# An antibody Fv against a putative beta-ketothiolase beta subunit

An arginine on a target strand lay where the two antibody chains met, hydrogen-bonded to the light chain and close to another arginine on the heavy chain. The target was a putative beta-ketothiolase beta subunit from Nitrososphaerota, possibly a single domain of it.

Target sequence: MGRCMMMSISREEFVAKLKEGKVLLYRCRRCNNLQLATIVFCRKCNSDEFEVVEEKGEGKVVTFTILYVPPEGYEKYAPYGWAVVRLDSGVNISGFIDVKSAKDLPLNSRVKIVDYDGRGIVLKAEDNTSNSNSSSNSK

Starting Fv: VH: EVKLVESGEGLVKPGGSLKLSCAASGFTFSKYDMSWVRQTPEKRLDWVAYISPSGSVTYYADTVKGRFTISRDNARNTLYLQMSSLKSEDTAMYYCTRIGSRGFLIRFDVWGTGTTVTVSS VL: DIVMTQSQKFMSTSVGDRVSVTCKASQNVASFLAWYQQKSGQSPKVVIYSADNRYSGVPDRFTGSGSGTDFTLTISNVQSEDLAEYFCHQYLNYPYTFGGGTKLEIK

Backbone model:
Amino acid sequence: MGRCMMMSISREEFVAKLKEGKVLLYRCRRCNNLQLATIVFCRKCNSDEFEVVEEKGEGKVVTFTILYVPPEGYEKYAPYGWAVVRLDSGVNISGFIDVKSAKDLPLNSRVKIVDYDGRGIVLKAEDNTSNSNSSSNSK
Amino acid sequence: EVKLVESGEGLVKPGGSLKLSCAASGFTFSKYDMSWVRQTPEKRLDWVAYISPSGSVTYYADTVKGRFTISRDNARNTLYLQMSSLKSEDTAMYYCTRIGSRGFLIRFDVWGTGTTVTVSS
Amino acid sequence: DIVMTQSQKFMSTSVGDRVSVTCKASQNVASFLAWYQQKSGQSPKVVIYSADNRYSGVPDRFTGSGSGTDFTLTISNVQSEDLAEYFCHQYLNYPYTFGGGTKLEIK
Repeated sequence: MGRCMMMSISREEFVAKLKEGKVLLYRCRRCNNLQLATIVFCRKCNSDEFEVVEEKGEGKVVTFTILYVPPEGYEKYAPYGWAVVRLDSGVNISGFIDVKSAKDLPLNSRVKIVDYDGRGIVLKAEDNTSNSNSSSNSK
Repeated sequence: EVKLVESGEGLVKPGGSLKLSCAASGFTFSKYDMSWVRQTPEKRLDWVAYISPSGSVTYYADTVKGRFTISRDNARNTLYLQMSSLKSEDTAMYYCTRIGSRGFLIRFDVWGTGTTVTVSS
Repeated sequence: DIVMTQSQKFMSTSVGDRVSVTCKASQNVASFLAWYQQKSGQSPKVVIYSADNRYSGVPDRFTGSGSGTDFTLTISNVQSEDLAEYFCHQYLNYPYTFGGGTKLEIK
């Protein structure tokens, strides 16, 4: 007998959206909780009934670390950052970020997903919006 | 061609009841979340109610909770809204809406033609 | 409830112009925002979903932008058929709410 679990989003679909700077989420039909589309039971109410939604991969740094001593085979990437980011929806992700010291990435810095490169999610700090006209839009 | 057609329009007095229907065609109705959205005479859009594909989960706007019941008959491809204890503020054009496909986040991607409910003494 | 505010009720423009319709959410709605177009006598139609994705068949002169609380629908090279009312809509949390609408008039 096959499993009664809902059919999951494929890894390929999930990664393809990350490369577009977007995150696929499961929204629980029963309690409206949001979670990554890689987790097949609702973490809040244990339902398996989900709607698939997507979010822009933008948020704020919750915490990060700088890796100066890389694992074997990763020497050319060091030093590199690893950050936990709270997306604007409240969902947490983590990934690599190209920063050289802790002061380059203050707490609550805005970051966005820019790629998925085989080792994981790649993050970039957002540039400050520098030149909004006072009456015009900014980004 | 995806289509939603509402019916059950009426003029009712306050405290009255009315049942709206929405006939769905051109898609696998049983696989889609559905909603009712209404538009007041002032053109304000108000979400009314939600129902999951199986019918097992429903949500209601606070203004209609306890008075309205959303239901569906997947064998007949039909969505329903049973309204009771109607108030003048329930006067609106009522739209049947389909909630969009997975991964693409289209909230109300198909709207019906609308059916009018008027609550007047 | 999350209040969606469209501060301009009416906007006038000319064919060929660029116009921006704004929408502000009372709380962070991330990118769970859609834009609907409603022409006189018709049902609303989705134009933009997930803040910046065009729905199938929507001309590329329609562009959505923003995240969090501040959102914009921009119509470049406005055409006469763009005469409509435009509504923003958040779908992060119930109750899902709409903006009050912005009616676009073409001179």

Binder residues carry H: (heavy) or L: (light), while target residues, such as that arginine, R27, have no prefix. Numbering is sequential along each chain. However plausible, all structures and binding effects here were computed, not measured.

## H:L105F and L:N93A

Should H:L105F and L:N93A be made, recognition was predicted to deteriorate. In CDR-H3, phenylalanine kept the leucine's packing on V53 but lost E54, while alanine in CDR-L3 gave up a hydrogen bond to N32. Either loss could have mattered.

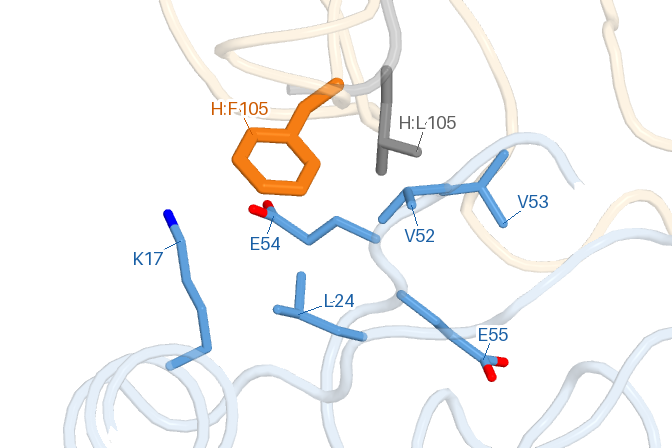
H:L105F near V53 and E54, with the old side chain gray, the new one orange and target residues blue. Each close-up shows one of several predicted models, with close polar atoms joined by dashes; the discussion ignores those that don't recur across predictions.

## L:S50T and L:Y91I

With L:S50T and L:Y91I, the Fv was expected to bind far less avidly. L:S50 had grazed E54, and the backbone of L:Y91 had hydrogen-bonded to R27. The mutant could not be placed reliably, so its contacts offered no explanation.

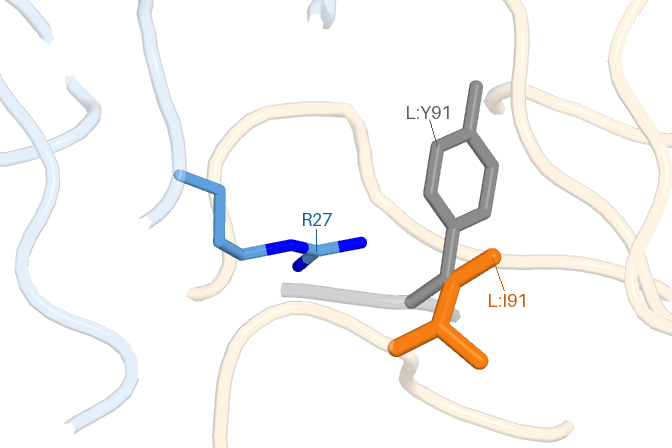
L:Y91I beside R27.

## H:L105N

The predicted effect of H:L105N on binding was neutral. Asparagine still lay against V53 and exchanged packing on E54 for a backbone-to-backbone hydrogen bond with V52. A hydrophobic side chain therefore seemed dispensable here. The starting Fv remained the running best.

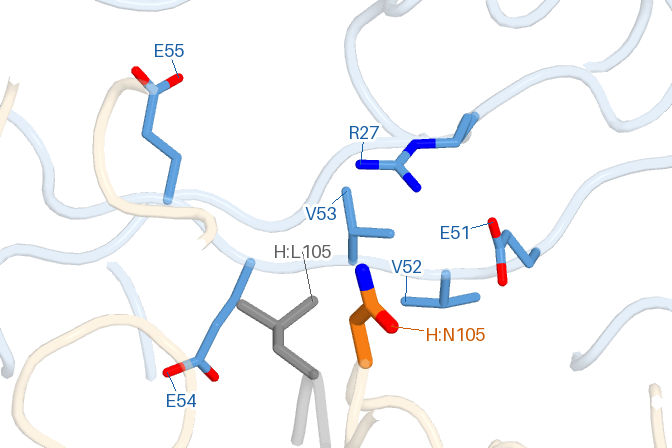
H:L105N beside the target strand from E51 to E55.

## H:T58K, H:Y59H and H:G103S

Here is what H:T58K, H:Y59H and H:G103S did: they raised predicted affinity. In CDR-H2, histidine kept the tyrosine's hydrogen bond to the R29 backbone and packed on R30 instead of bonding to it. H:58 had no lasting contact before or after.

In CDR-H3, the new serine hydrogen-bonded to E13, while H:R102 lost its salt bridge there. H:L105 traded E54 for packing on E51 and a backbone bond with V52, and the L:G66 backbone bonded to K56. No mutation could be credited alone, and all three entered the running best.

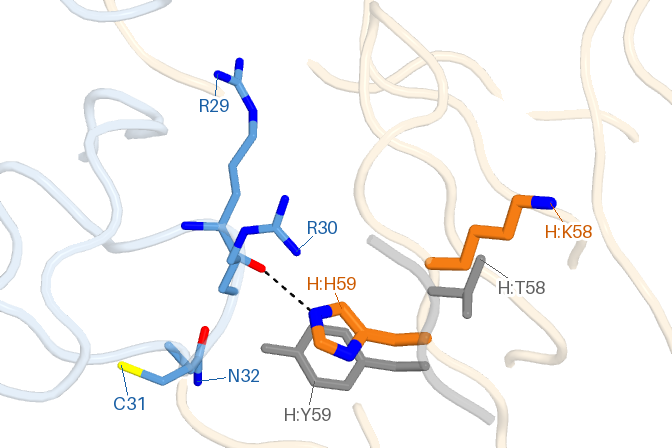
H:Y59H and H:T58K with the target loop from R29 to N32.

## L:S50G and L:L92Y

The modelled interface after L:S50G and L:L92Y was plausibly more stable. Tyrosine kept the backbone bond to N32 and lost the one to R27, but packed on S89 and hydrogen-bonded to its backbone. Glycine gave up packing on E54 and only brushed K56, and H:L105 lost its V52 bond. A ring tipped with a hydroxyl may have suited the S89 loop better than leucine, though this was not tested alone. Both mutations were carried forward.

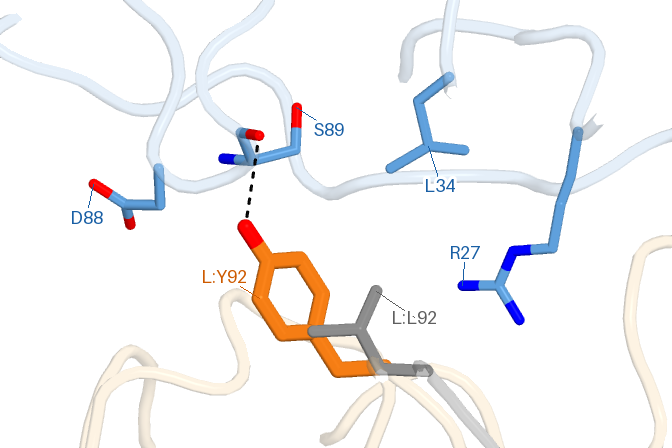
L:L92Y with R27, L34, D88 and S89.

## H:H59Y, H:L105F and L:Y94L

In our computational screen, H:H59Y, H:L105F and L:Y94L were predicted to weaken binding. Tyrosine at H:59 regained its bond to the R30 backbone, and phenylalanine covered V53 and E54 as leucine had. The losses centred on N32: L:L94 hardly reached it, and L:Y92 lost its backbone bond to it. A looser hold on that loop was a possible cause.

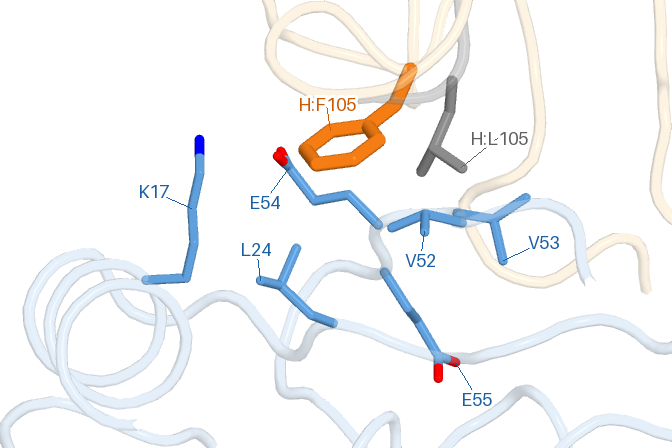
H:L105F with K17, L24 and the strand from V52 to E55.

## L:F32L, L:D52Q and L:N53M

Should L:F32L, L:D52Q and L:N53M be made, recognition was expected to deteriorate sharply. The smaller leucine kept V53 but lost L34 and E55. Neutral glutamine still rested on K56 but could not replace the aspartate's salt bridges to K22 and K56, and methionine lost the asparagine's hydrogen bonds to K22 and E54. Packing and polar pairing went together, so their shares were unclear.

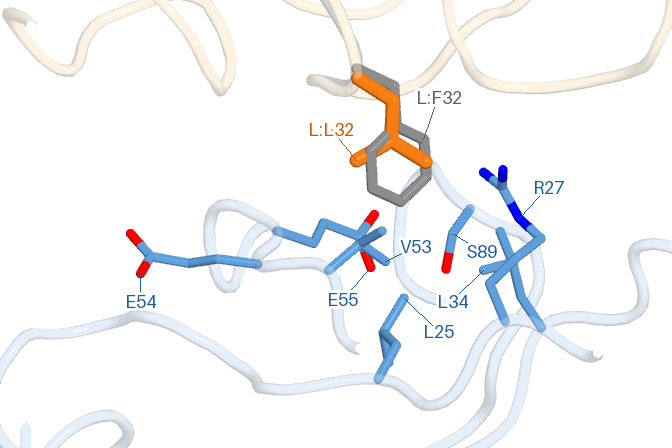
L:F32L with L34, V53 and E55.

## H:R107F and L:Y94R

With H:R107F and L:Y94R, the Fv was predicted to bind much less avidly. Phenylalanine removed the like-charge encounter with R27, but also the salt bridge to E51. Arginine at L:94 hydrogen-bonded to N32, where tyrosine had packed. The Fv shifted, parting H:L105 from V53 and L:S31 from K56, which suggested that the salt bridge may have helped position it.

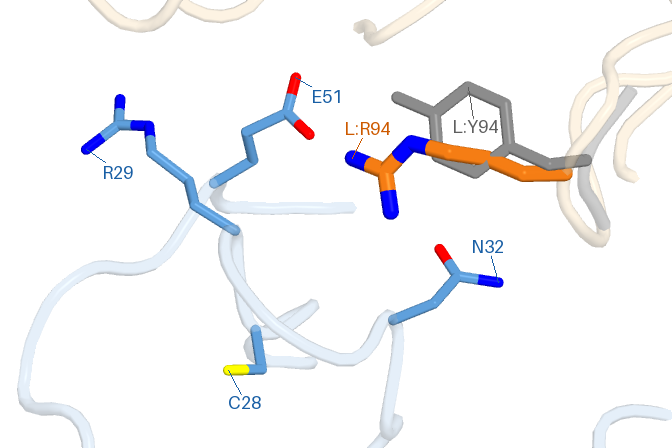
L:Y94R with R29, N32 and E51.

## H:L105T

The computed effect of H:L105T on binding was positive. Leucine had packed on V53 and E54. Threonine instead packed on E51, hydrogen-bonded to it, and engaged the V52 backbone through both its own backbone and its side chain. H:D33 also no longer sat close to the like charge of E51.

A hydroxyl near the main chain can donate and accept hydrogen bonds along a strand edge, which probably explained why threonine helped where the longer asparagine had not. This single mutation joined the running best.

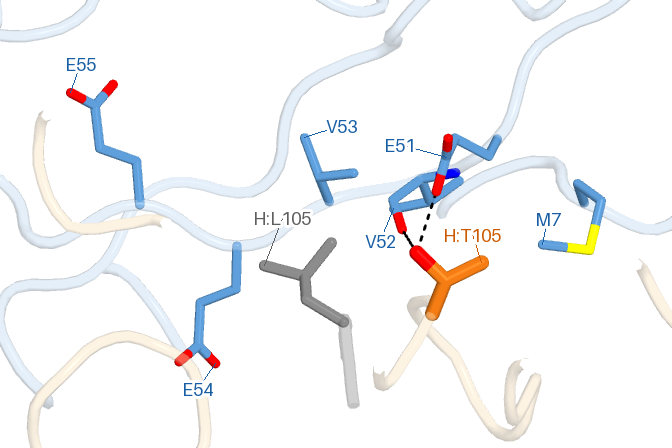
H:L105T with E51, V52 and V53.

## H:T105I, L:F32R and L:Y49N

Here is what H:T105I, L:F32R and L:Y49N did: they greatly lowered predicted affinity. Isoleucine lacked the hydroxyl that had bonded to E51 and V52, and arginine put a charge where a ring had covered L34, V53 and E55. Framework L:Y49 had only skimmed E54. No dependable binding geometry emerged, so the cause remained uncertain.

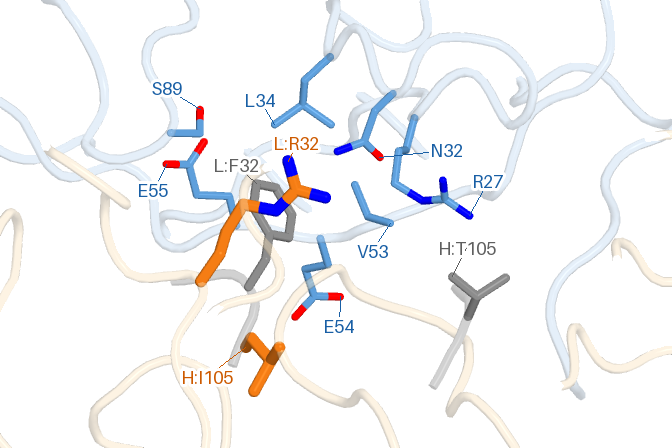
L:F32R and H:T105I with L34, V53 and E55.

## H:H59Y and H:T105M

The modelled interface after H:H59Y and H:T105M was plausibly less stable. Methionine packed along E51, V52 and V53 but made none of threonine's hydrogen bonds, and H:D33 again lay near E51. Tyrosine regained the R30 backbone, while L:Y92 lost its bond to N32. Extra packing apparently did not repay the lost polar contacts, although H:H59Y may have contributed.

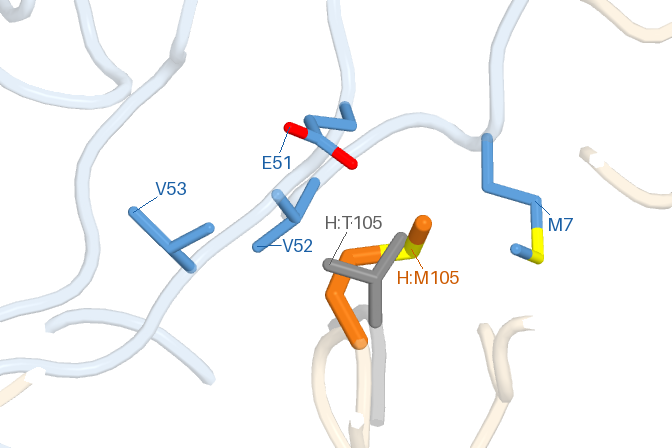
H:T105M with M7, E51, V52 and V53.

## H:K31V and H:R107Y

In our screen, H:K31V and H:R107Y were predicted to weaken binding greatly. Valine in CDR-H1 lost the lysine's packing on M6, and tyrosine lost the salt bridge to E51. H:T105 also let go of E51, which now lay against the acidic H:D33. The arginine may thus have both balanced that glutamate's charge and held it for the threonine.

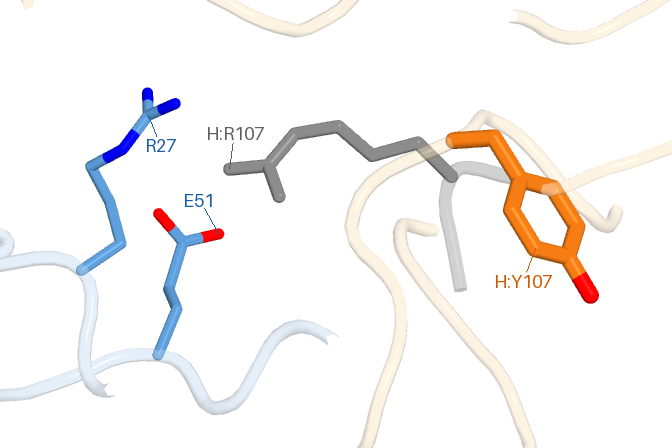
H:R107Y with R27 and E51.

## H:S54G, H:S103D and H:R107Y

Should H:S54G, H:S103D and H:R107Y be made, recognition was predicted to deteriorate severely. Both serines had made only glancing contacts in the running best, H:S54 with E49 and H:S103 with E13 and V52. Glycine made none that lasted, and aspartate merely grazed E54. The E51 salt bridge vanished again, along with the hold of H:T105 on E51 and its backbone pairing with V52. The recurrence pointed to H:R107, though it was never mutated alone.

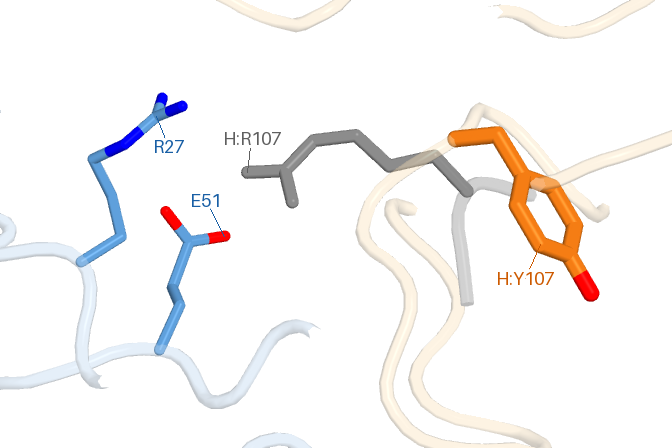
H:R107Y shown with target residues R27 and E51.

## H:P53S, H:S101R and L:Y49D

With H:P53S, H:S101R and L:Y49D, the Fv was expected to bind far less avidly. Serine lost the proline's packing on R29, aspartate lost the tyrosine's faint touch on E54, and H:101 found no steady partner in either form. Despite new CDR-H2 hydrogen bonds to R29 and R30, H:T105 lost E51 and its backbone pairing with V52, so some of the damage may have been indirect.

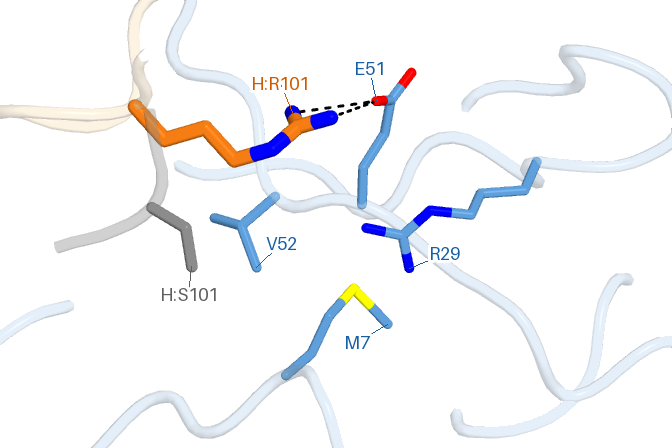
H:S101R with M7, R29, E51 and V52.

## H:S56T and H:S103V

The predicted effect of H:S56T and H:S103V on binding was neutral. Threonine preserved the serine's hydroxyl and its bond to E49. Valine packed on E13, which serine had only brushed, and H:H59 gained a bond to the R30 backbone. These additions brought no clear benefit, and neither mutation was kept.

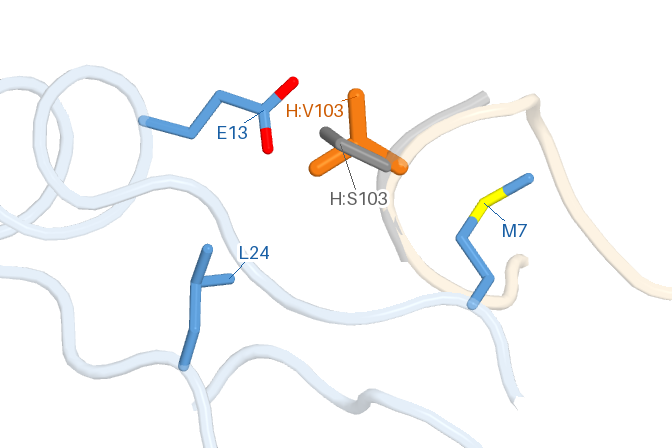
H:S103V with M7, E13 and L24.

## The final design

The overall best carried H:T58K, H:Y59H, H:G103S, H:L105T, L:S50G and L:L92Y, and was predicted to bind far better than the starting Fv.

Final Fv: VH: EVKLVESGEGLVKPGGSLKLSCAASGFTFSKYDMSWVRQTPEKRLDWVAYISPSGSVKHYADTVKGRFTISRDNARNTLYLQMSSLKSEDTAMYYCTRIGSRSFTIRFDVWGTGTTVTVSS VL: DIVMTQSQKFMSTSVGDRVSVTCKASQNVASFLAWYQQKSGQSPKVVIYGADNRYSGVPDRFTGSGSGTDFTLTISNVQSEDLAEYFCHQYYNYPYTFGGGTKLEIK

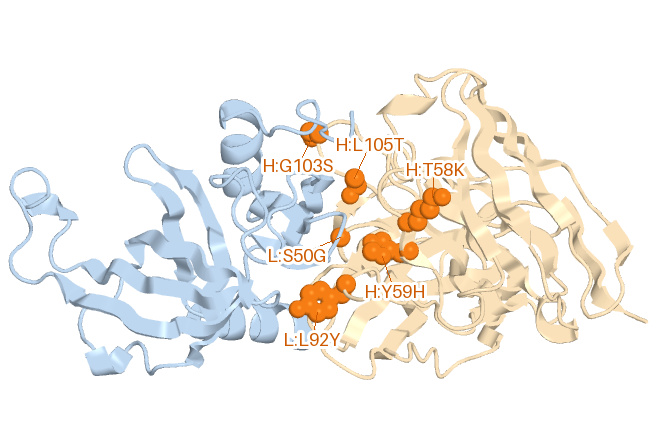
The final complex, with the target pale blue, the binder pale orange and side chains that differ from the start as orange spheres.

## What this target wanted from a binder

Around E51 and V52, the predictions favored polar partners: threonine at H:105, the only gain traced to a single mutation, and arginine at H:107, despite nearby R27. Aromatic bulk sat next door at H:F104, which covered K17, L24 and V52 to E54 but was never varied. Along the target's loops, the favored design had an acid at H:33 and proline at H:53 for R29, histidine at H:59 for the R29 backbone, and serine or threonine at H:56 for E49.

On the light chain, the predictions favored an aromatic ring at L:32 over L34 and V53, an acid at L:52 for K22 and K56, and an amide at L:53 for K22 and E54. Tyrosines at L:92 and L:94 engaged S89 and N32, while the L:Y91 backbone held R27.

The predictions disfavored mutants with large hydrophobic replacements at H:105, aromatics at H:107, or fewer contacts with N32 and the K22 and K56 pair. These cautions all came from combined mutations, so they were firmer for each patch than for any one residue.